# Mutations in a nanobody directed at a melibiose operon regulatory protein

An exposed leucine on a helix, touched by both the loops and the framework of the starting nanobody, marked the site studied here. The target was the melibiose operon regulatory protein from Eubacteriales, possibly a single domain of it. All structures were generated by a model, and all effects on binding were predicted from them, not measured.

Target sequence: MSKSYFLRLFRRYMGTTPYNYLVNFRITQAKELLVLTDHSVSEIAQKVGFGDASNFSTRFAKATGQSPLQYRKSALKPVEGAR

Starting nanobody: QVQLQESGGGLVQAGGSLRLSCAASGRIDSSYIIGWFRKAPGKEREFVAAIRLSDDKTYYADSVKGRFAFSRDNAKNTVYLQMNSLKPEDTAVYYCVAANFPPPGSSLPGPLVYWGQGTQVTVSS

In silico complex, binder last:
């Protein structure tokens, strides 16, 4: 099976490329770590498999509309408002 | 709608132990992560520990690793945080948190996060 055929088949059935699927999975893992740990943005980038914090931050903002630090701050706010 | 009730706080001497409880009223299923944050006077709220209910994966802040441990009572819909070898710097109000994260690829905004009222832990030297 050629790489081109595999990529077309993957896109047809999964609705995205393998690379974008991996990026989305890594972004999902990063959301959890941003909320549930005190790890730095750089540490999280490494843990979820991005090459550097700059690339991670760019991809995270593209996927979520927020920087990693903005996400961490907003996600910690209580459902019923601030304390 | 989820409501959380913490208990098990109190006054203990350094080196002692406490077990915090977080009881959920309302529907908590395996899609939730249950965690603990603490707030000490003059400090920002900080992460302590969390457990993902789908696979029991746990996360601990470096400052508590090896001293704090989760357990669960499935019959009572309750998670516990066993806190051993307590230090004065562990003194804080401890808050239970329940978070529901959207699945991968979801366009939904961030997690739904519910907070408890807090329980005071005081560690004297």
């Amino acid at each position: 099976m050629s790489k081109s055929y595999f990529l077309r088949l993957f896109r047809r059935y999964m609705g995205t490329t393998p690379y974008n699927y991996l990026v989305n999975f890594r972004i999902t893992q990063a959301k959890e770590l941003l909320v549930l740990t005190d790890h730095s943005v750089s540490e999280i980038a490494q843990k979820v498999g991005f090459g550097d914090a700059s690339n991670f931050s760019t991809r995270f903002a593209k996927a979520t509309g927020q920087s990693p630090l903005q996400y961490r701050k907003s996600a910690l706010k209580p459902v019923e408002g601030a304390r | 709608q989820v409501q959380l009730q913490e208990s098990g706080g109190g006054l203990v001497q350094a080196g002692g132990s406490l077990r915090l409880s977080c009881a959920a009223s309302g529907r908590i299923d395996s899609s939730y992560i249950i965690g603990w944050f603490r707030k000490a006077p003059g400090k920002e709220r900080e992460f302590v520990a969390a457990i993902r209910l789908s696979d029991d994966k746990t996360y601990y802040a470096d400052s508590v690793k090896g001293r704090f441990a989760f357990s669960r009572d499935n019959a009572k819909n309750t998670v516990y945080l066993q806190m051993n070898s307590l230090k004065p710097e562990d003194t804080a109000v401890y808050y239970c948190v329940a978070a529901n994260f959207p699945p991968p690829g979801s366009s939904l905004p961030g997690p739904l996060v519910y907070w408890g009222q807090g329980t005071q832990v005081t560690v004297s030297s």

Residues were numbered sequentially along each chain, not by an antibody scheme. The leucine was target Leu36, and nearby target Glu32 formed a salt bridge with binder Arg52. The binder's third complementarity-determining loop (CDR3) reached from target Thr28 to Val79. Every mutation was made in the binder, and each mutant was built on and compared with the incumbent, the best design up to that point.

## Ala99Met

Ala99, in CDR3, had no steady contact with the target. Carrying Ala99Met, the binder formed a stronger predicted interaction than the starting design and became the incumbent. Methionine reached target Leu36 and Leu76, probably filling hydrophobic space that alanine was too short to occupy.

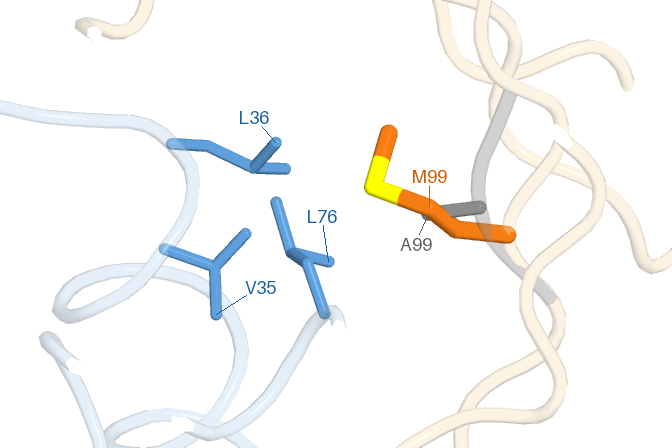
Ala99Met near target Val35, Leu36 and Leu76, with the old side chain gray, the new one orange and target residues blue. Each close-up shows one of several predicted models, with close polar atoms joined by dashes; only those that persist from model to model count as bonds in the text.

## Pro104Gly

Pro104, in CDR3, rested against target Phe25 and Thr28. Pro104Gly left predicted binding essentially unchanged and was not kept. The glycine backbone hydrogen-bonded to target Thr28, but the proline's packing and several hydrogen bonds elsewhere disappeared, suggesting an even exchange.

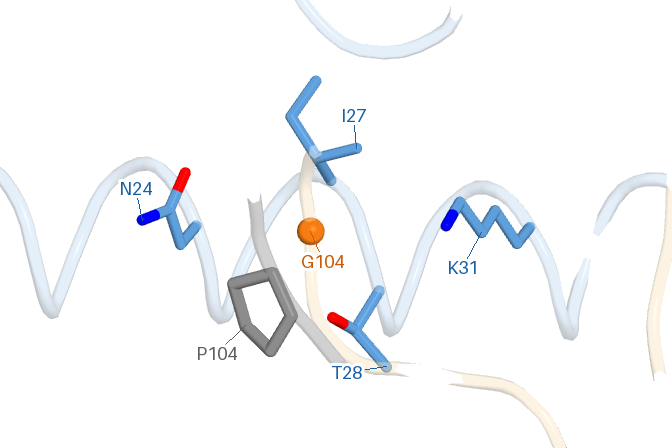
Pro104Gly near target Asn24, Thr28 and Lys31, with the earlier binder superimposed on the new pose.

## Tyr59Val + Phe101Asn + Tyr114Arg

Tyr59, in CDR2, touched target Leu36. In CDR3, Phe101 lay against target Lys31, Glu32 and Val35, while Tyr114 had no steady partner. Introducing all three mutations produced a large decline in predicted binding, and the incumbent stood. No reliable complex emerged. Losing aromatic surface at positions 59 and 101 was a plausible cause, but the effects could not be separated.

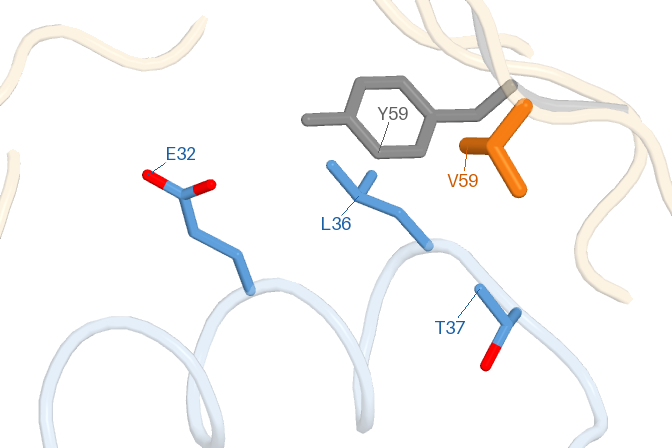
Tyr59Val near target Glu32, Leu36 and Thr37, with the mutant superimposed on the earlier pose.

## Tyr59Leu

Tyr59, the CDR2 neighbor of target Leu36, was next mutated alone. For the Tyr59Leu mutant, predicted affinity fell sharply, and it was discarded. Again the model found no dependable pose. Hydrophobicity alone apparently did not replace tyrosine's broad ring or hydroxyl, and the similar loss in Tyr59Val could have sufficed to explain the preceding mutant.

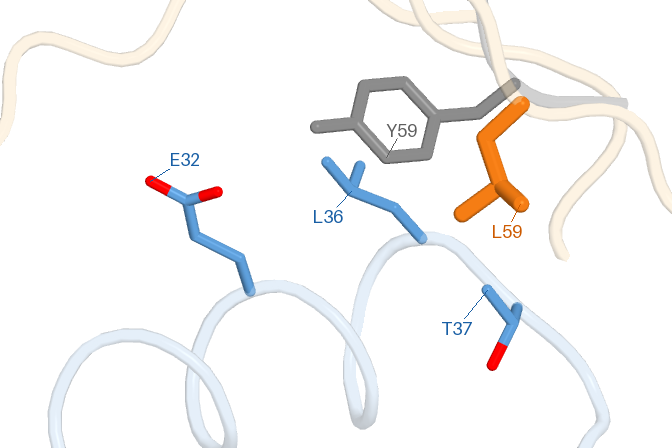
Tyr59Leu near target Glu32, Leu36 and Thr37, with the mutant superimposed on the earlier pose.

## Gly105Met

Gly105, in CDR3, only grazed target Asn24 and Thr28. With Gly105Met, the modelled interaction matched that of the incumbent, which was retained. Methionine reached target Thr16 and Tyr21, but these peripheral contacts may have been too exposed to add much.

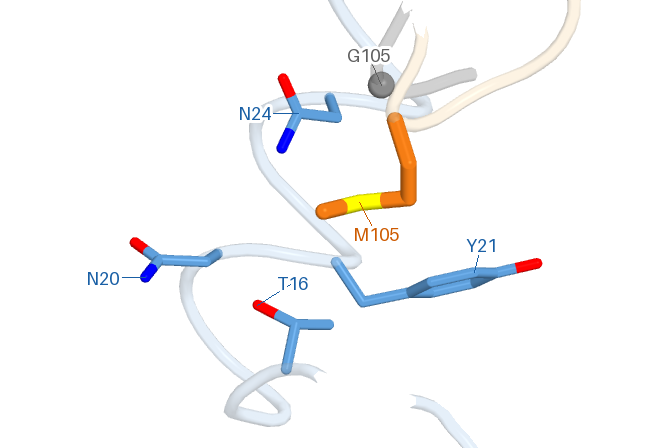
Gly105Met near target Thr16, Tyr21 and Asn24.

## Val113Gln

Val113, late in CDR3, leaned against target Leu76. Val113Gln pushed predicted binding upward and was carried forward. Glutamine still touched target Leu76, added Lys77, and hydrogen-bonded to the backbone of target Ala75 and Lys77. Binder framework residue Arg45 also engaged this loop, while binder Met99 lost contact with target Leu76. An amide probably suited the site because a loop, unlike the middle of a helix, leaves backbone groups available for hydrogen bonding.

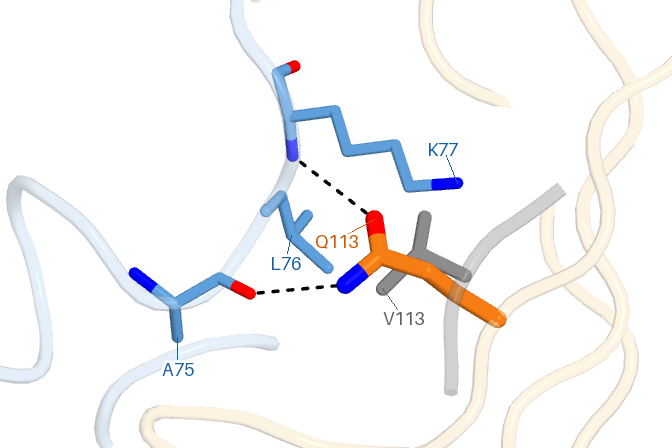
Val113Gln beside target Ala75, Leu76 and Lys77.

## Arg52Tyr

Arg52, in CDR2, formed the salt bridge with target Glu32. Introducing Arg52Tyr brought a steep decline in predicted binding, and arginine was retained. The mutant could not be placed reliably on the target. Neutral tyrosine cannot balance a carboxylate's charge, which suggested that the ion pair anchored the interface.

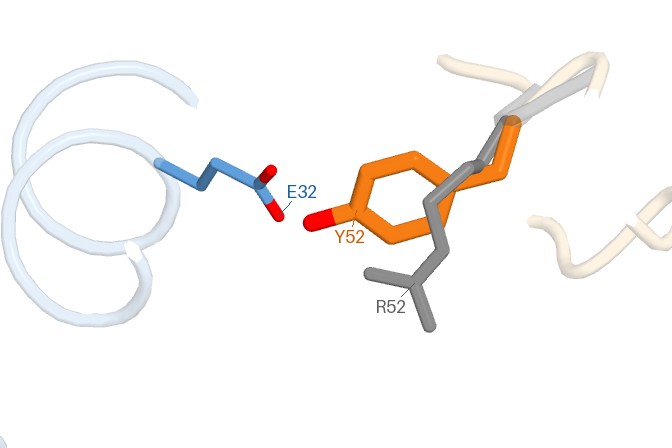
Arg52Tyr near target Glu32, with the mutant superimposed on the earlier pose.

## Gly110Tyr

Gly110, in CDR3, made only glancing contact with target Tyr71 and Ala75. For Gly110Tyr, predicted affinity stayed level, and the incumbent remained. Tyrosine lay against both residues and hydrogen-bonded to target Gln66 and Ser74. However, binder Pro111 lost its contacts with target Ala75 and Leu76, possibly cancelling the gain.

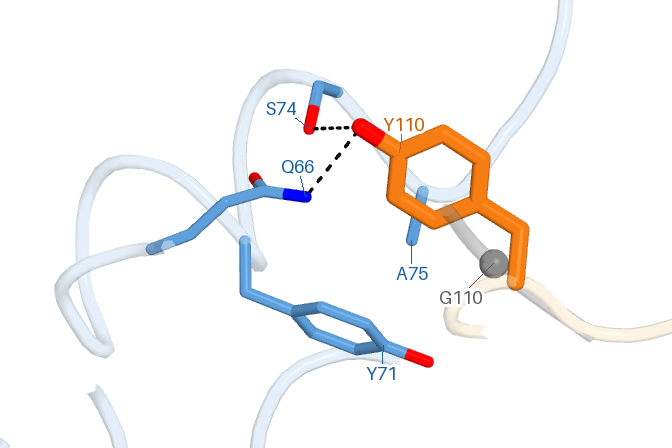
Gly110Tyr among target Gln66, Tyr71, Ser74 and Ala75.

## Gly110Gln

The same glycine, barely within reach of target Tyr71 and Ala75, was replaced by glutamine. Carrying Gly110Gln, the binder was predicted to interact about as strongly as the incumbent, so the mutation was dropped. Glutamine hydrogen-bonded to the backbone of target Ser74 and touched Ala75, while binder Pro111 again left target Leu76. Both side chains seemed to trade one contact for another.

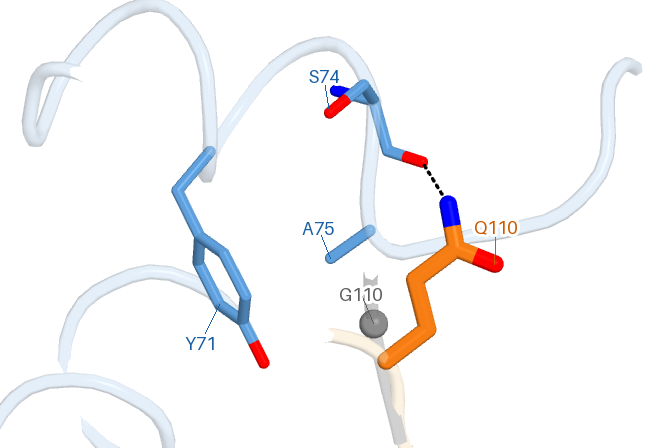
Gly110Gln near target Tyr71, Ser74 and Ala75.

## Pro103Phe

Pro103, in CDR3, brushed target Thr28. Pro103Phe moved predicted binding upward, giving a new incumbent. The phenyl ring settled against target Tyr21, Asn24, Phe25 and Thr28. It probably buried an aromatic patch on the helix that the compact proline had left uncovered.

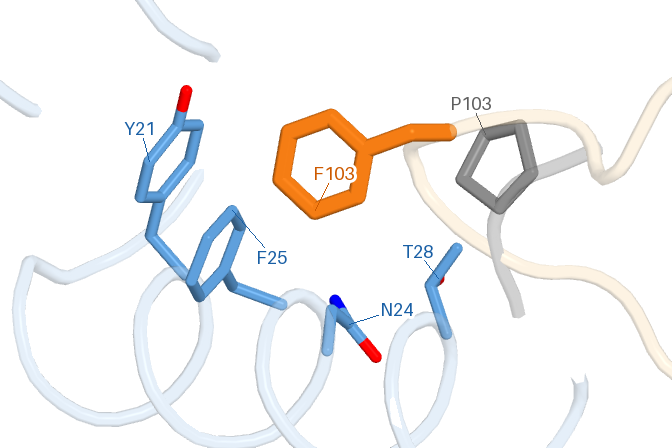
Pro103Phe against target Tyr21, Asn24, Phe25 and Thr28.

## Ser30Asp + Pro104Gly + Ser106Asp

Ser30, in CDR1, had no steady partner. In CDR3, Pro104 now only skimmed target Asn24, and the Ser106 backbone hydrogen-bonded to target Lys31. Introducing these mutations together improved predicted binding, and all three were carried forward.

Asp106 formed a salt bridge with target Lys31 and a backbone-to-backbone hydrogen bond with target Ala63. The Gly104 backbone bonded to the backbone of target Asn24 and to target Thr28 and Lys31, whereas Asp30 remained out of contact. Charge pairing and a closer-fitting loop were likely explanations, but no single mutation could be credited, and Pro104Gly alone had been neutral in an earlier background.

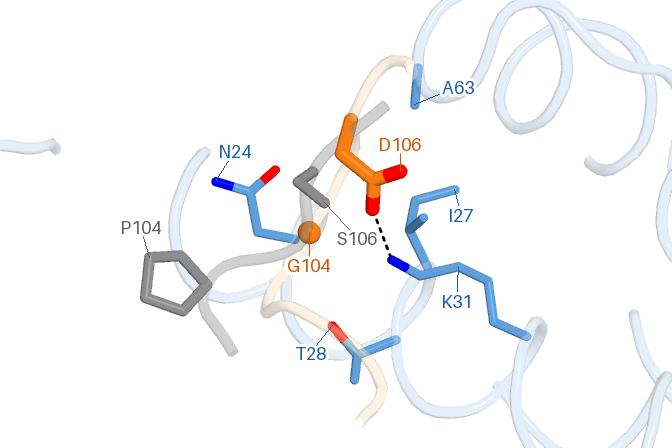
Ser106Asp and Pro104Gly near target Asn24, Thr28, Lys31 and Ala63.

## Gly104Ser

Gly104 hydrogen-bonded through its backbone to target Asn24, Thr28 and Lys31. For Gly104Ser, predicted affinity fell, and glycine was kept. Serine scarcely reached target Asn24 and Thr28, and the backbone bonds from binder Pro102 to target Lys31 and from binder Asp106 to target Ala63 were lost. Even a small side chain apparently disturbed this arrangement of the loop.

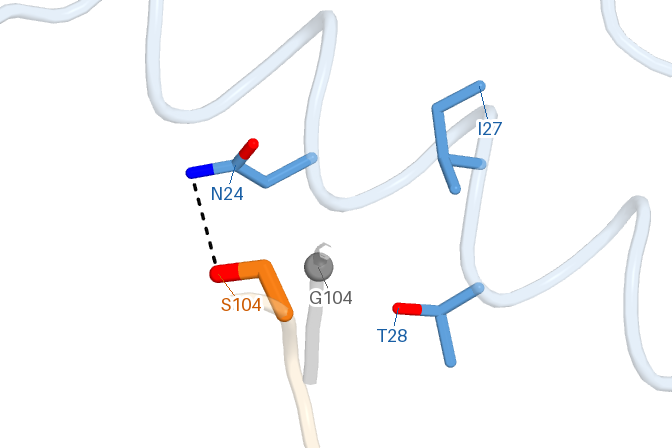
Gly104Ser near target Asn24, Ile27 and Thr28.

## Gly104Asp

Aspartate next replaced Gly104, whose backbone was bonded to target Asn24, Thr28 and Lys31. With Gly104Asp, the predicted interaction was weaker than that of the incumbent, which stood. Aspartate found no steady partner, the neighboring backbone bonds again vanished, and binder Asp106 lost its salt bridge. Placing an acid near a target lysine seemed to offer little if the loop no longer fitted.

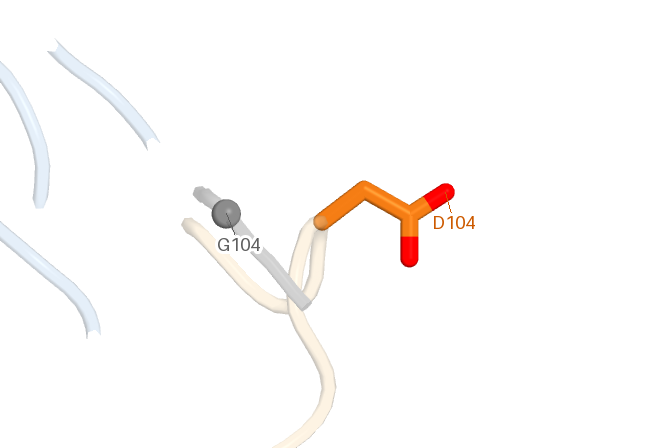
Gly104Asp with the earlier binder superimposed on the new pose, where no target residue is close enough to be drawn.

## Phe103Pro

Phe103 covered target Tyr21, Asn24 and Phe25. The reversion Phe103Pro pushed predicted binding downward and was rejected. Proline made a backbone hydrogen bond to target Lys31 but gave up the aromatic packing, indicating that the phenyl ring still contributed in the remodelled loop.

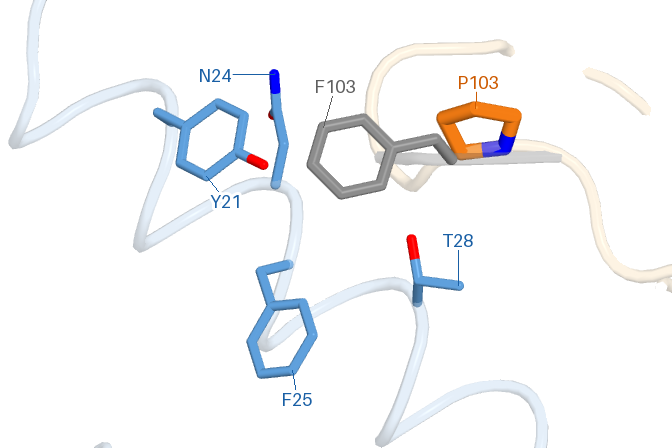
Phe103Pro near target Tyr21, Asn24, Phe25 and Thr28.

## Gly110Pro

Gly110 still lay at the edge of target Tyr71 and Ala75. Introducing Gly110Pro caused a large decline in predicted binding, leaving the incumbent in place. Proline made no lasting contact, and farther along CDR3 the bond from Gly104 to target Asn24 and the salt bridge from Asp106 to target Lys31 broke. Because tyrosine and glutamine had been tolerated earlier, backbone restriction was a likelier cause than bulk, especially between binder Pro109 and Pro111.

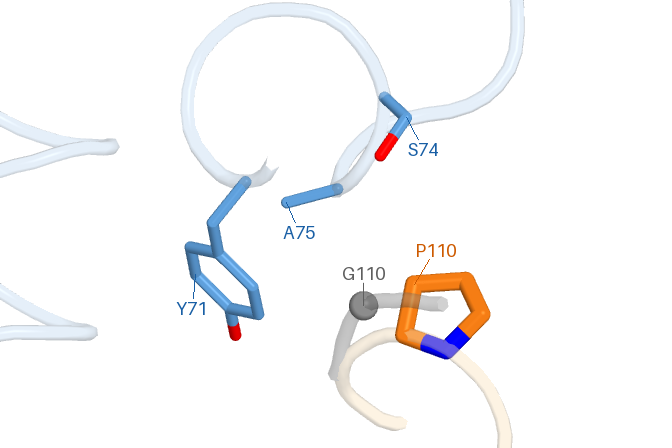
Gly110Pro near target Tyr71, Ser74 and Ala75.

## Ile33Trp

Ile33, in CDR1, sat against target Glu32 and Leu36. For Ile33Trp, predicted affinity held level, and isoleucine was retained. Tryptophan preserved both contacts and hydrogen-bonded to target Glu32, while binder Tyr59 gained contact with target Leu33 and Thr37. The contacts did not explain why these additions brought no benefit.

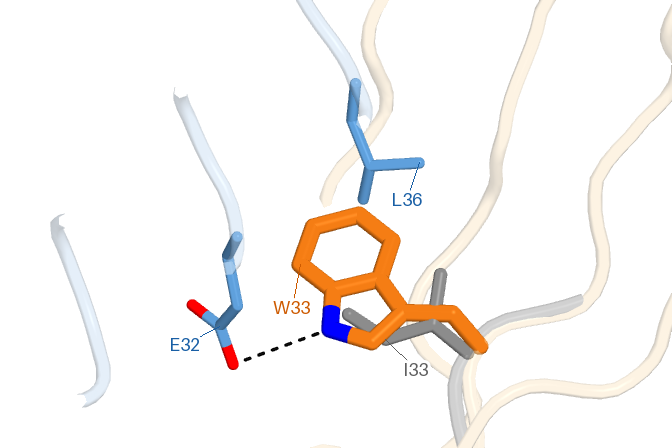
Ile33Trp beside target Glu32 and Leu36.

## Gly104Asn

Gly104, with its backbone bonds to target Asn24, Thr28 and Lys31, was changed to asparagine. Carrying Gly104Asn, the binder formed a weaker predicted interaction, and the incumbent remained. Asparagine had no steady contact, and binder Pro102 and Asp106 again lost their backbone bonds. Neutral and acidic replacements thus behaved similarly, suggesting that this version of the loop needed glycine's small size or backbone freedom.

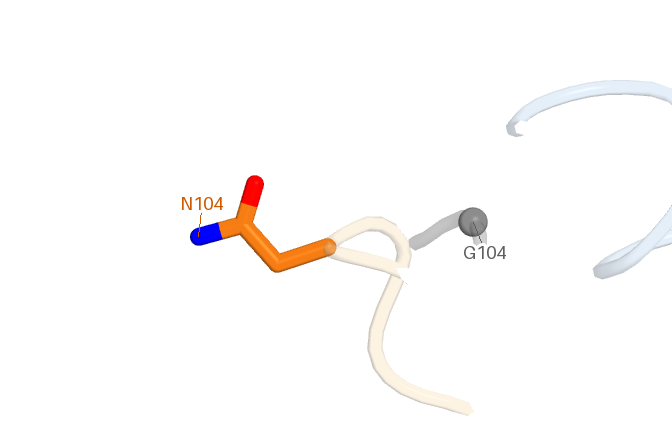
Gly104Asn with the earlier binder superimposed on the new pose and no target residue near enough to be drawn.

## Tyr59Leu + Phe103Arg + Pro111Val

Binder Tyr59 touched target Leu36, binder Phe103 covered target Tyr21, Asn24 and Phe25, and binder Pro111 rested on target Ala75 and Leu76. Together, these mutations drove predicted binding far downward and were discarded. Leu59 still reached target Leu36, but Arg103 and Val111 made only marginal contacts, and binder Asp106 lost its salt bridge. Tyr59Leu had been damaging alone, and the thinner CDR3 packing may have added to the loss, although the shares could not be assigned.

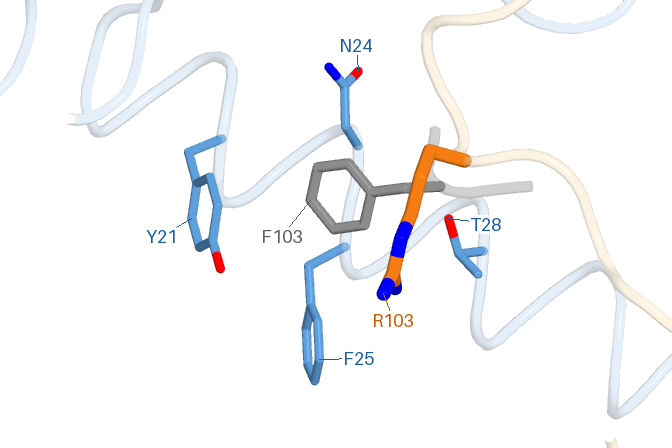
Phe103Arg near target Tyr21, Asn24, Phe25 and Thr28.

## The final design and the target's preferences

The best design carried Ser30Asp + Ala99Met + Pro103Phe + Pro104Gly + Ser106Asp + Val113Gln. It was predicted to bind far better than the starting nanobody, with a confidently modelled interface.

Final nanobody: QVQLQESGGGLVQAGGSLRLSCAASGRIDDSYIIGWFRKAPGKEREFVAAIRLSDDKTYYADSVKGRFAFSRDNAKNTVYLQMNSLKPEDTAVYYCVAMNFPFGGDSLPGPLQYWGQGTQVTVSS

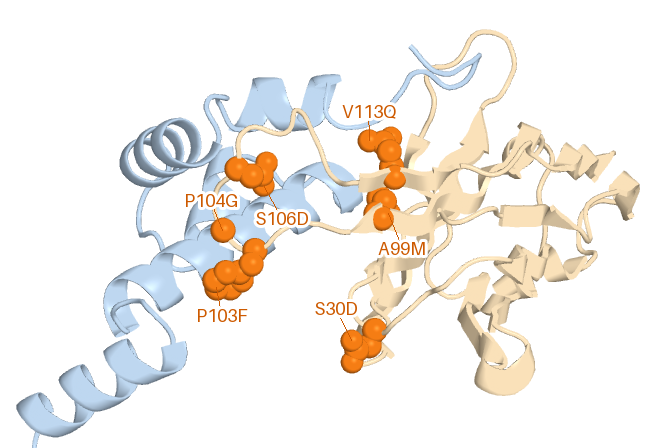
The final complex, with the target pale blue, the binder pale orange and side chains that differ from the start shown as orange spheres.

The predictions favored hydrophobic cover for target Leu36, supplied by binder Ile33, Phe47, Ala50, Tyr59 and Met99, with methionine preferred to alanine at 99 and tyrosine to leucine at 59. They also favored an aromatic ring at binder position 103, over target Tyr21 and Phe25. Binder Phe101 covered target Val35, and binder Phe37, Pro111 and Trp115 surrounded target Leu76, although none of these was mutated alone.

Among polar contacts, the predictions favored arginine at binder position 52 opposite target Glu32, and glutamine at 113 to hydrogen-bond with the target's loop backbone. Aspartate at 106, paired with target Lys31, was favored as part of a combination that included glycine at 104.

Larger side chains at binder positions 33, 105 and 110 added contacts without predicted gain. The changes to avoid, according to the predictions, were removing Arg52 or Phe103, exchanging Tyr59 for an aliphatic residue, adding a side chain at 104 in the final loop, and stiffening position 110 with proline.